Questions on a nanobody that grips a glycine-rich strand edge

The surface to be covered is an edge of the target where strands and loops meet: a flexible, glycine-rich stretch with acidic residues around it, a few greasy side chains beside it, and an arginine from a helix at one side. The target is a DOMON-like domain-containing protein from Erythrobacteraceae, and the binder is a nanobody. Everything said here about structure or binding is a prediction computed from modelled complexes, not a measurement.

Target sequence: MRELVLHPDSPSGPASGIAAFIRPTEEGVKVSFAIRGNLAQIVVPHEQAPERADDLWRTTCCEVFWQEEGAPNYTEFNLSPSSRWAAYAFTDYRAGREDIAVRGIEITTEAEGDVLRLEAQIEAELHFPAQVGMSVVVEREGGEMQYWALAFPDGEPDFHSAECRALGLAGRL

Starting nanobody: DVQLQESGGGLVQAGGSLRLSCAASGSIDSFNTVGWWRQAPGKEREFVARIDWRGTIKLADSVKGRFTISIDSAENTLALQMNRLKPEDTAVYYCFASDKLSYWGQGTQVTVSS

Co-folded model of the target and the binder:
């Protein structure tokens, strides 16, 4: 379990803390995001049919970035509380974006007390060793946005920065 | 670097109307969300109205049926039409826009006298 940091230019609420977890599985990874805060002020997309969609980051959304060590290319997964998802490959920093095939992405989201928990099973081709980024966009009622990640570069929030990929995974062990 | 400038504030009798306008230095249609917030003396800033990137409008319960929010793309402005004003609507009104960052105008005073 890793604590995410709030970007210094983000507002201090509605989320007050986010913990993230990732574990390799036989067919991919399992991830969990626990968002603590004033849940009544967090915009949580309603449950929809699970399917690929774009622009999920424009509201509350969890993200995983995966880069095999030594590669310039990386993968971005967007995981919505609505059960919608996206998977993109990039040939370099924000370049050459293409949709990629996955075997499946299953998302469950539950609220208990002041915690919103999103869990996802991502079944996709992922190579080790890797540097991994875990990040969350939280939309507040009224349109303010918080950006949370393992780490941030200087400047504006930028989840595509290699500096955000602060978690090394050596193998499936 | 986004600049937001409010105009249209002032003093009005209860039951009257005002129209606030907000000019943006960049295209107002390019933001994820645009809207209005207000802050009365000694109170926390509170949400009034917003339009999101899909064009979906949300109004605070306290202003529903009295206030209307709109974008004029030709003028590149965000407007707030305020009707049937009450003394409790007295506040500094702030234009708001967001994408990766939040941007705020300087605010314009609205005073509703009884």
């Amino acid at each position: 379990m890793r604590e995410l940091v709030l970007h210094p230019d983000s507002p201090s609420g509605p989320a007050s803390g986010i913990a993230a977890f990732i574990r390799p599985t036989e067919e991919g990874v399992k991830v969990s995001f626990a968002i603590r805060g004033n849940l009544a002020q967090i915009v949580v997309p309603h449950e929809q049919a699970p399917e690929r969609a774009d622009d999920l980051w424009r509201t509350t959304c969890c993200e995983v970035f995966w880069q095999e060590e030594g590669a310039p290319n990386y993968t971005e997964f967007n995981l919505s509380p609505s059960s919608r998802w996206a998977a993109y490959a990039f040939t370099d920093y924000r370049a050459g974006r293409e949709d990629i095939a996955v075997r499946g992405i299953e998302i469950t989201t539950e609220a208990e007390g002041d915690v919103l928990r999103l869990e996802a099973q991502i079944e996709a081709e992922l190579h080790f060793p890797a540097q991994v980024g875990m990040s969350v966009v939280v939309e507040r009622e009224g349109g303010e946005m918080q950006y949370w990640a393992l780490a941030f570069p200087d400047g504006e929030p930028d989840f595509h920065s290699a500096e955000c990929r602060a978690l090394g995974l050596a193998g499936r062990l | 670097d986004v600049q937001l400038q409010e105009s249209g504030g002032g003093l009005v009798q209860a039951g009257g109307s005002l129209r606030l306008s907000c000019a943006a230095s960049g295209s107002i249609d390019s933001f994820n969300t645009v809207g209005w917030w207000r802050q009365a003396p000694g109170k926390e800033r509170e949400f009034v109205a917003r339009i999101d990137w899909r064009g979906t409008i949300k109004l605070a319960d306290s202003v529903k049926g009295r206030f209307t929010i709109s974008i004029d793309s030709a003028e590149n402005t965000l407007a707030l039409q305020m009707n049937r004003l009450k003394p409790e609507d007295t506040a500094v009104y702030y234009c708001f826009a967001s994408d990766k960052l939040s941007y705020w105008g300087q605010g314009t005073q609205v005073t509703v006298s009884s």

Residues are numbered sequentially along each chain. On the target, the glycines are G142 and G143, the acidic neighbors include E139, E141 and E144, and the helical arginine is R58. The nanobody reaches them with its three CDR loops and some framework residues. Each question below tests one design against the incumbent, the best design so far.

What happens if the binder's CDR2 takes the substitution K58Y? Predicted affinity rises sharply, and this design becomes the incumbent. K58 formed a salt bridge with the target's E141, whereas Y58 has no steady target contact. Meanwhile the binder's R50 gains a salt bridge with E139 and packing on G143. Perhaps removing one of two nearby positive charges lets R50 engage better.

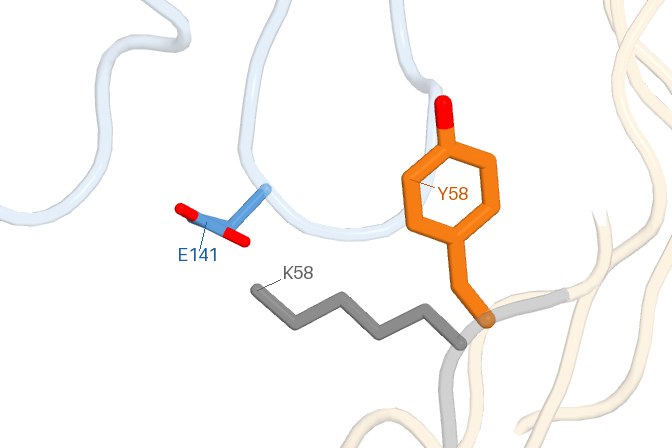
Close-up of K58Y, with the old side chain in gray, the new one in orange and the target's E141 in blue. In every panel, a dashed line is a polar contact in that particular model; a bond that most other predictions lack is treated as absent in the text.

What does D99S do in CDR3? It is predicted to destabilize the complex severely, so the incumbent stays. The backbone of residue 99 bonds to the target's Y147 before and after, so the listed contacts do not explain the loss. The acidic side chain may matter in some way they miss.

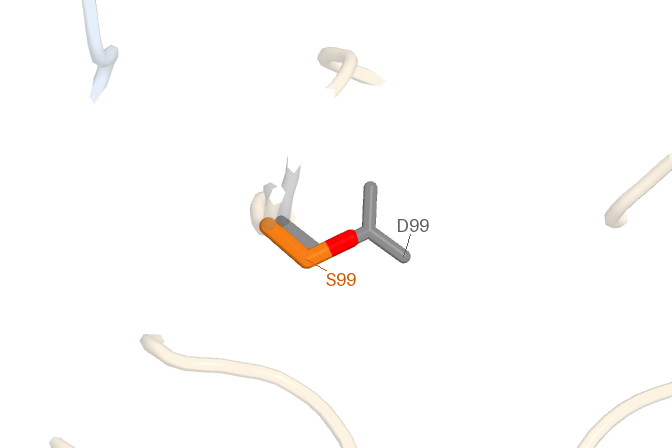
Close-up of D99S, with no target residue close enough to be drawn.

Can L101R, also in CDR3, change the outcome? Predicted affinity stays about level, and the incumbent is kept. L101 packs on the target's D9 and E156; R101 keeps to D9, adding a salt bridge, but loses E156. The new charge pairing may roughly offset the lost packing.

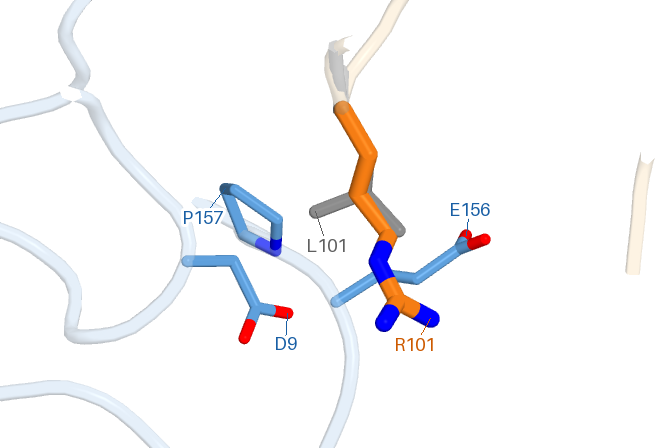
Close-up of L101R with the target's D9, E156 and P157.

How does the incumbent respond to R50L in CDR2 together with D99V in CDR3? This design is a far poorer predicted binder, and neither substitution is carried forward. R50 held E139 by a salt bridge and packed on G142 and G143, while the backbone of D99 bonded to Y147. The model finds no reliable placement for the variant, so its new contacts cannot be read. The blame cannot be divided, though losing D99 was already costly with serine.

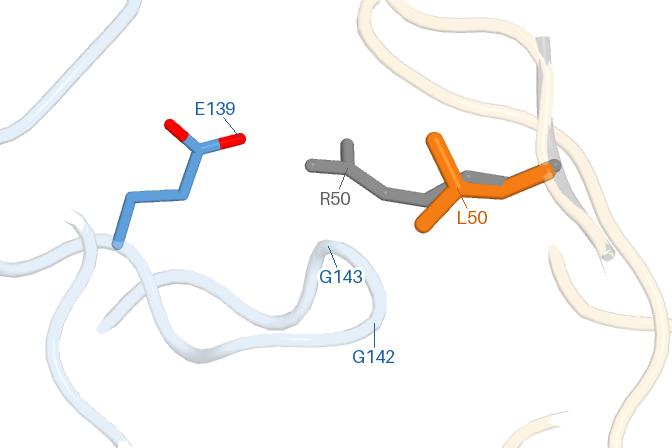
Close-up of R50L, the variant laid onto the earlier design's pose, with the target's E139, G142 and G143.

What follows from pairing N32Y in CDR1 with F96P in CDR3? Predicted affinity falls steeply, and the incumbent remains. The N32 side chain hydrogen-bonds to R58, including its backbone, and packs on it; F96 packs on G143 and E144. With no trustworthy pose for the pair, the failure cannot be pinned on either one. Proline does, however, give up the aromatic ring that covered the glycine.

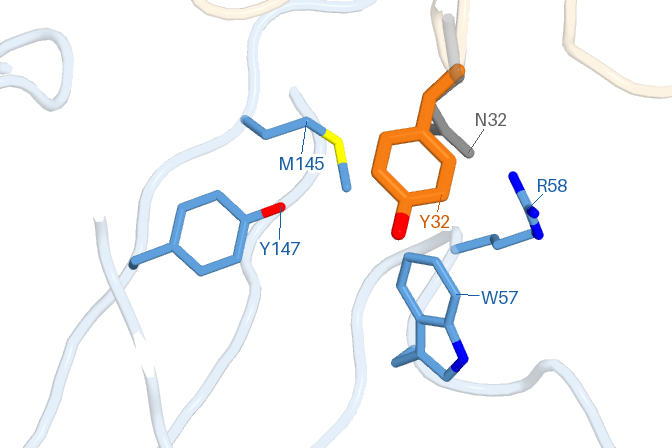
Close-up of N32Y, the variant laid onto the earlier design's pose, with the target's W57, R58, M145 and Y147.

Would D99F suit the same CDR3 position? It is a poorer predicted binder, and the incumbent stands. F99 packs on the target's W57, but the backbone bond to Y147 is gone, as is the bond from the S98 side chain to the backbone of G143. One aromatic contact seems not to repay two lost hydrogen bonds.

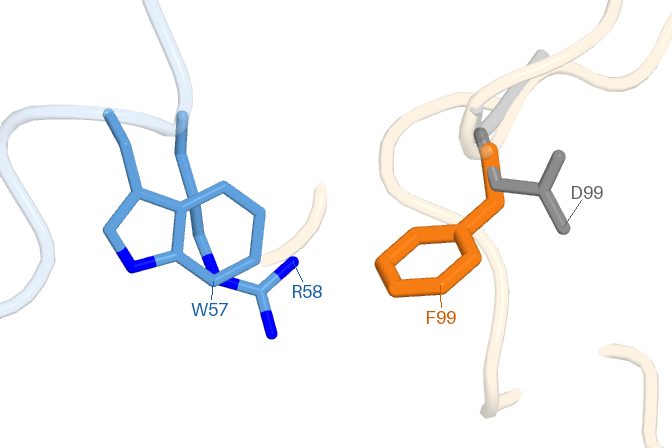
Close-up of D99F with the target's W57 and R58.

What if F96K and S98N enter CDR3 together? The complex is predicted to be strongly destabilized, so both are dropped. F96 packed on G143 and E144, and the S98 side chain bonded to the backbone of G143. The variant's pose is too uncertain to show what replaces them. Lysine is a charged substitute for a greasy ring, but the pair does not reveal which substitution did the harm.

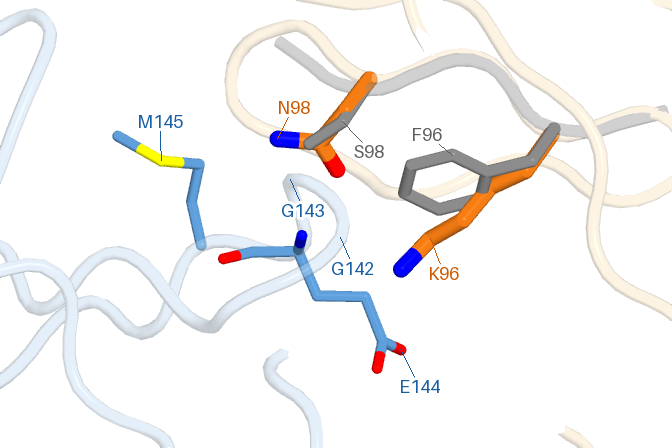
Close-up of S98N and F96K, the variant laid onto the earlier design's pose, with the target's G142, G143, E144 and M145.

Does K100P, near the tip of CDR3, alter binding? Predicted affinity falls, and the incumbent holds its place. K100 sits near the target's R94, a like charge, and packs on P157. P100 still packs on P157 and adds Y147, so the contacts do not account for the drop. Removing the apparent repulsion is evidently not enough to help.

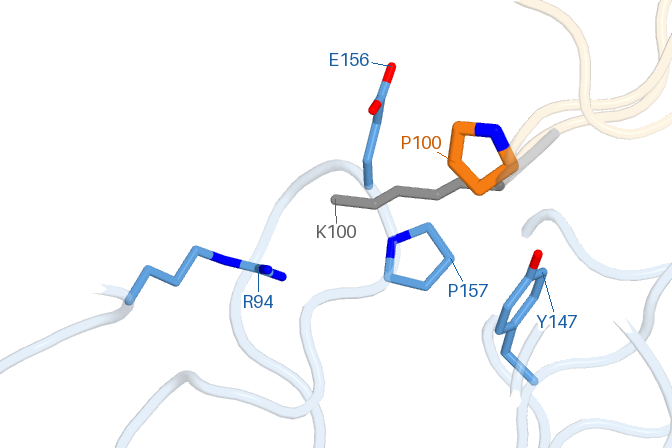
Close-up of K100P with the target's R94, Y147, E156 and P157.

What if K100P is joined by Y58R in CDR2? This is a far poorer predicted binder, and the incumbent is unchanged. Y58 had no steady target contact to lose, while K100 packed on P157. The modelled pose is not dependable enough to show new contacts. K100P was unfavorable alone; the steeper fall here might reflect R58 restoring a positive charge near R50.

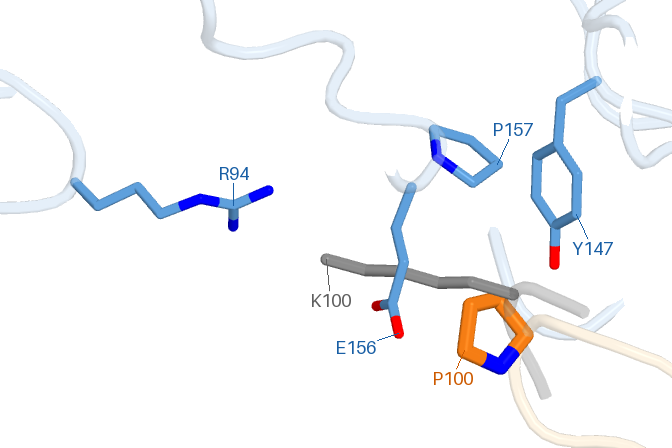
Close-up of K100P with the target's R94, Y147, E156 and P157.

What does the larger aromatic F96W do in CDR3? Predicted affinity drops sharply, and the incumbent is retained. F96 packed on G143 and E144, but W96 yields no pose firm enough to interpret. Since tryptophan is also greasy and aromatic, its extra bulk is the likelier problem.

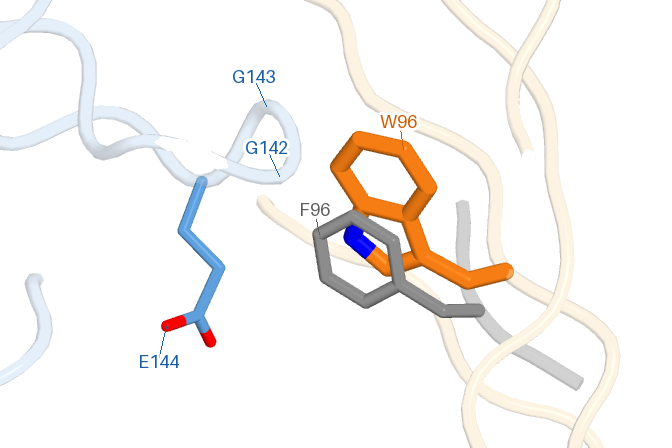
Close-up of F96W with the target's G142, G143 and E144.

How do T33N in CDR1 and R50V in CDR2 fare together? Predicted affinity rises, and the pair becomes the incumbent. T33 only packed on G143; N33 keeps that packing and adds a side-chain hydrogen bond to the glycine's backbone. V50 gives up R50's salt bridge with E139 but still packs on G142. The framework residues also gain: W37 bonds to the backbone of G142, and F47 packs on E141. The added polar contact may outweigh the lost charge pairing, though the two substitutions were not separated.

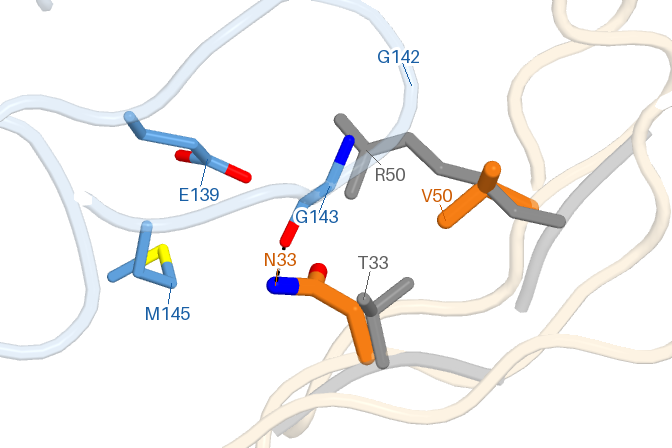
Close-up of R50V and T33N with the target's E139, G142, G143 and M145.

What is the effect of N32I in CDR1 with S98A in CDR3? The design is a poorer predicted binder, and the incumbent stays. I32 packs on W57, R58 and M145 but loses N32's hydrogen bonds to R58. A98 loses the bond to the backbone of G143 and makes only slight contact there and with M145. A new bond from N33 to E139 does not compensate. Trading polar groups for greasy ones seems unfavorable here, but the shares are unknown.

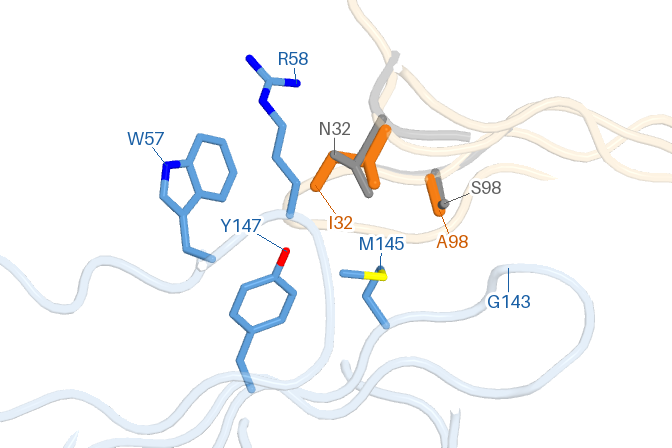
Close-up of N32I and S98A with the target's W57, R58, G143, M145 and Y147.

Can F96L stand in for the aromatic ring in CDR3? Predicted affinity is essentially unchanged, and the incumbent is kept. F96 packs on G143 and E144; L96 keeps only G143. A greasy side chain of moderate size seems to be enough, even without aromaticity.

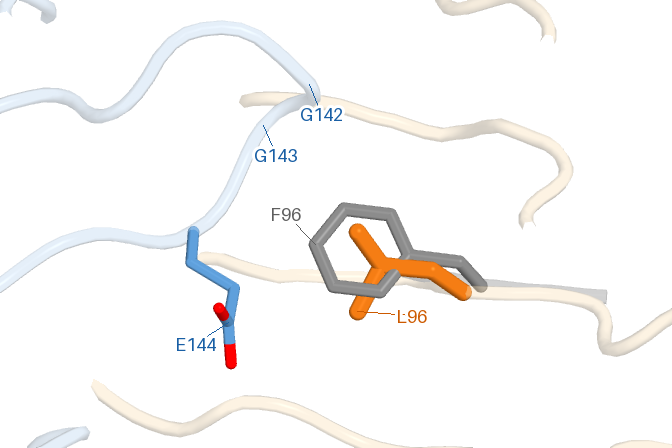
Close-up of F96L with the target's G142, G143 and E144.

What happens when V50D puts an acid into CDR2? It is predicted to destabilize the complex badly, so V50 remains in the incumbent. V50 packed on G142, while D50 has no pose that can be trusted. A negative charge near the target's E139 and E141 would be expected to meet repulsion.

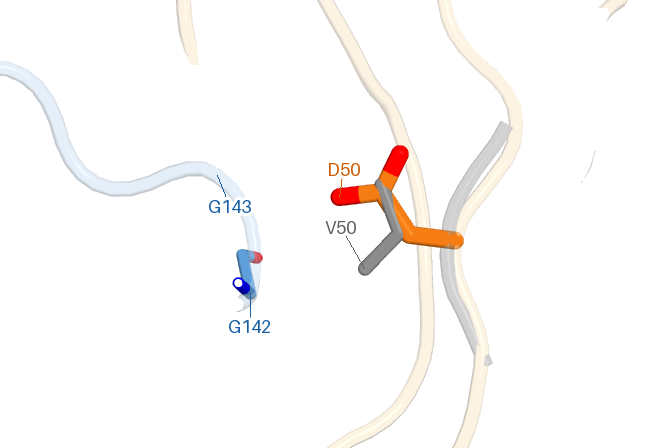
Close-up of V50D, the variant laid onto the earlier design's pose, with the target's G142 and G143.

What does Y58R do in CDR2 of this incumbent? Predicted affinity rises, and the design becomes the incumbent. Neither Y58 nor R58 has a steady target contact, so no specific bond explains the gain. One possibility is that, with V50 in place of R50, a positive charge here no longer has a like-charged neighbor and suits the acidic surroundings.

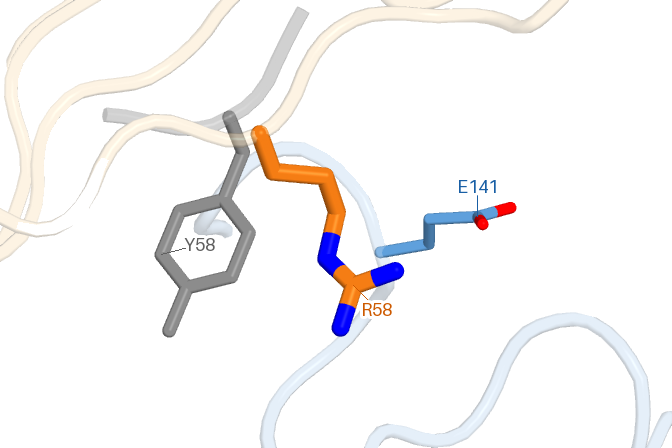
Close-up of Y58R with the target's E141.

Does S98Y improve on the small serine in CDR3? Predicted affinity falls steeply, and the incumbent survives. Y98 packs on E144 and M145 and bonds to Y147, while N33 gains a bond to E139 and S102 one to E144. In exchange, S98's bond to the backbone of G143 disappears, K100 loses its bond and packing at P157, and L101 no longer packs on D9. The bulky ring probably displaces the loop from its better fit.

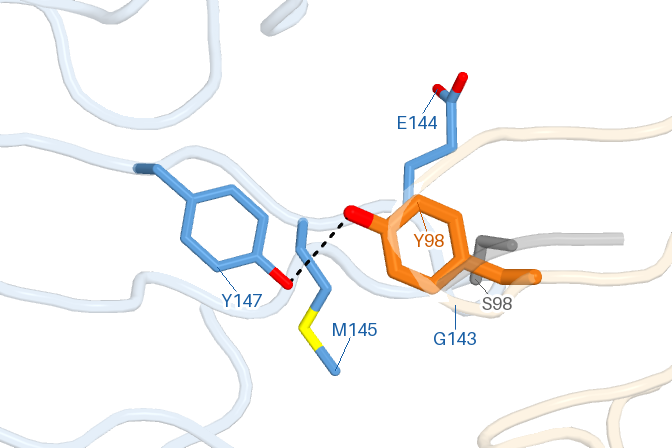
Close-up of S98Y with the target's G143, E144, M145 and Y147.

Finally, what do R58H in CDR2 and L101V in CDR3 do together? The pair is a poorer predicted binder, and the incumbent is not replaced. Position 58 has no steady target contact before or after. L101 packed on D9 and E156, but the shorter V101 only grazes D9. Lost greasy reach may contribute, although R58H could share the blame.

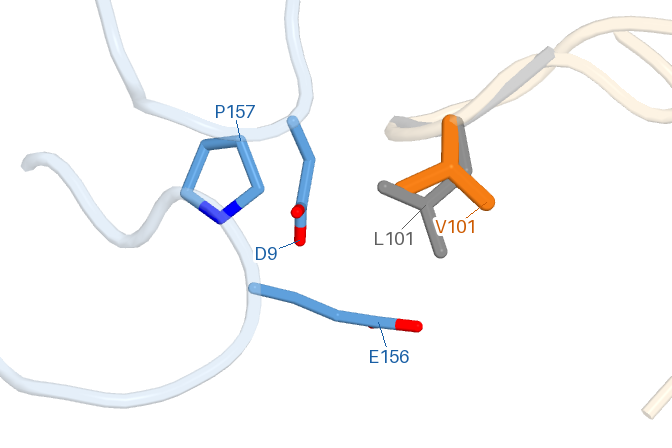
Close-up of L101V with the target's D9, E156 and P157.

The best design overall therefore carries T33N, R50V and K58R relative to the start, and its predicted affinity is far higher.

Final nanobody: DVQLQESGGGLVQAGGSLRLSCAASGSIDSFNNVGWWRQAPGKEREFVAVIDWRGTIRLADSVKGRFTISIDSAENTLALQMNRLKPEDTAVYYCFASDKLSYWGQGTQVTVSS

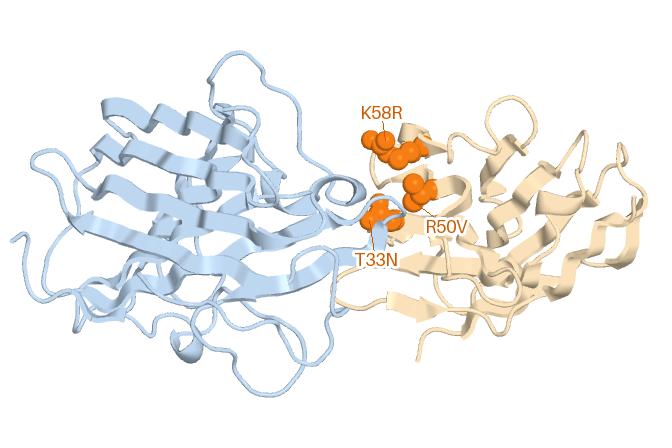
The whole final complex, with the target in pale blue, the binder in pale orange and the side chains that differ from the start as orange spheres.

What does this target want from a binder? The predictions favor close, mostly uncharged contact with the glycines, framed by well-placed polar groups. At position 96, a medium-sized greasy side chain works, phenylalanine or leucine, but tryptophan does not. Position 98 favors a small serine that can bond to the backbone of G143; tyrosine is clearly unfavorable, while alanine and asparagine failed only in company. Asparagine at 32 bonds to R58 and is worth keeping, though its replacements were never tested alone. Asparagine at 33 reaches the backbone of G143, and valine at 50 packs on G142; they arrived together, so their separate values are unknown. An acid at 50 is to be avoided.

Position 58 depends on its surroundings: tyrosine was favored beside R50, arginine beside V50. Aspartate at 99 should stay, since serine and phenylalanine each did worse, even though the contacts do not fully say why. Lysine at 100 is favored over proline. At 101, leucine and arginine are about equal, while valine looks doubtful. W37 and F47 against G142, and W53 against D55 and R58, complete the modelled interface and were never varied.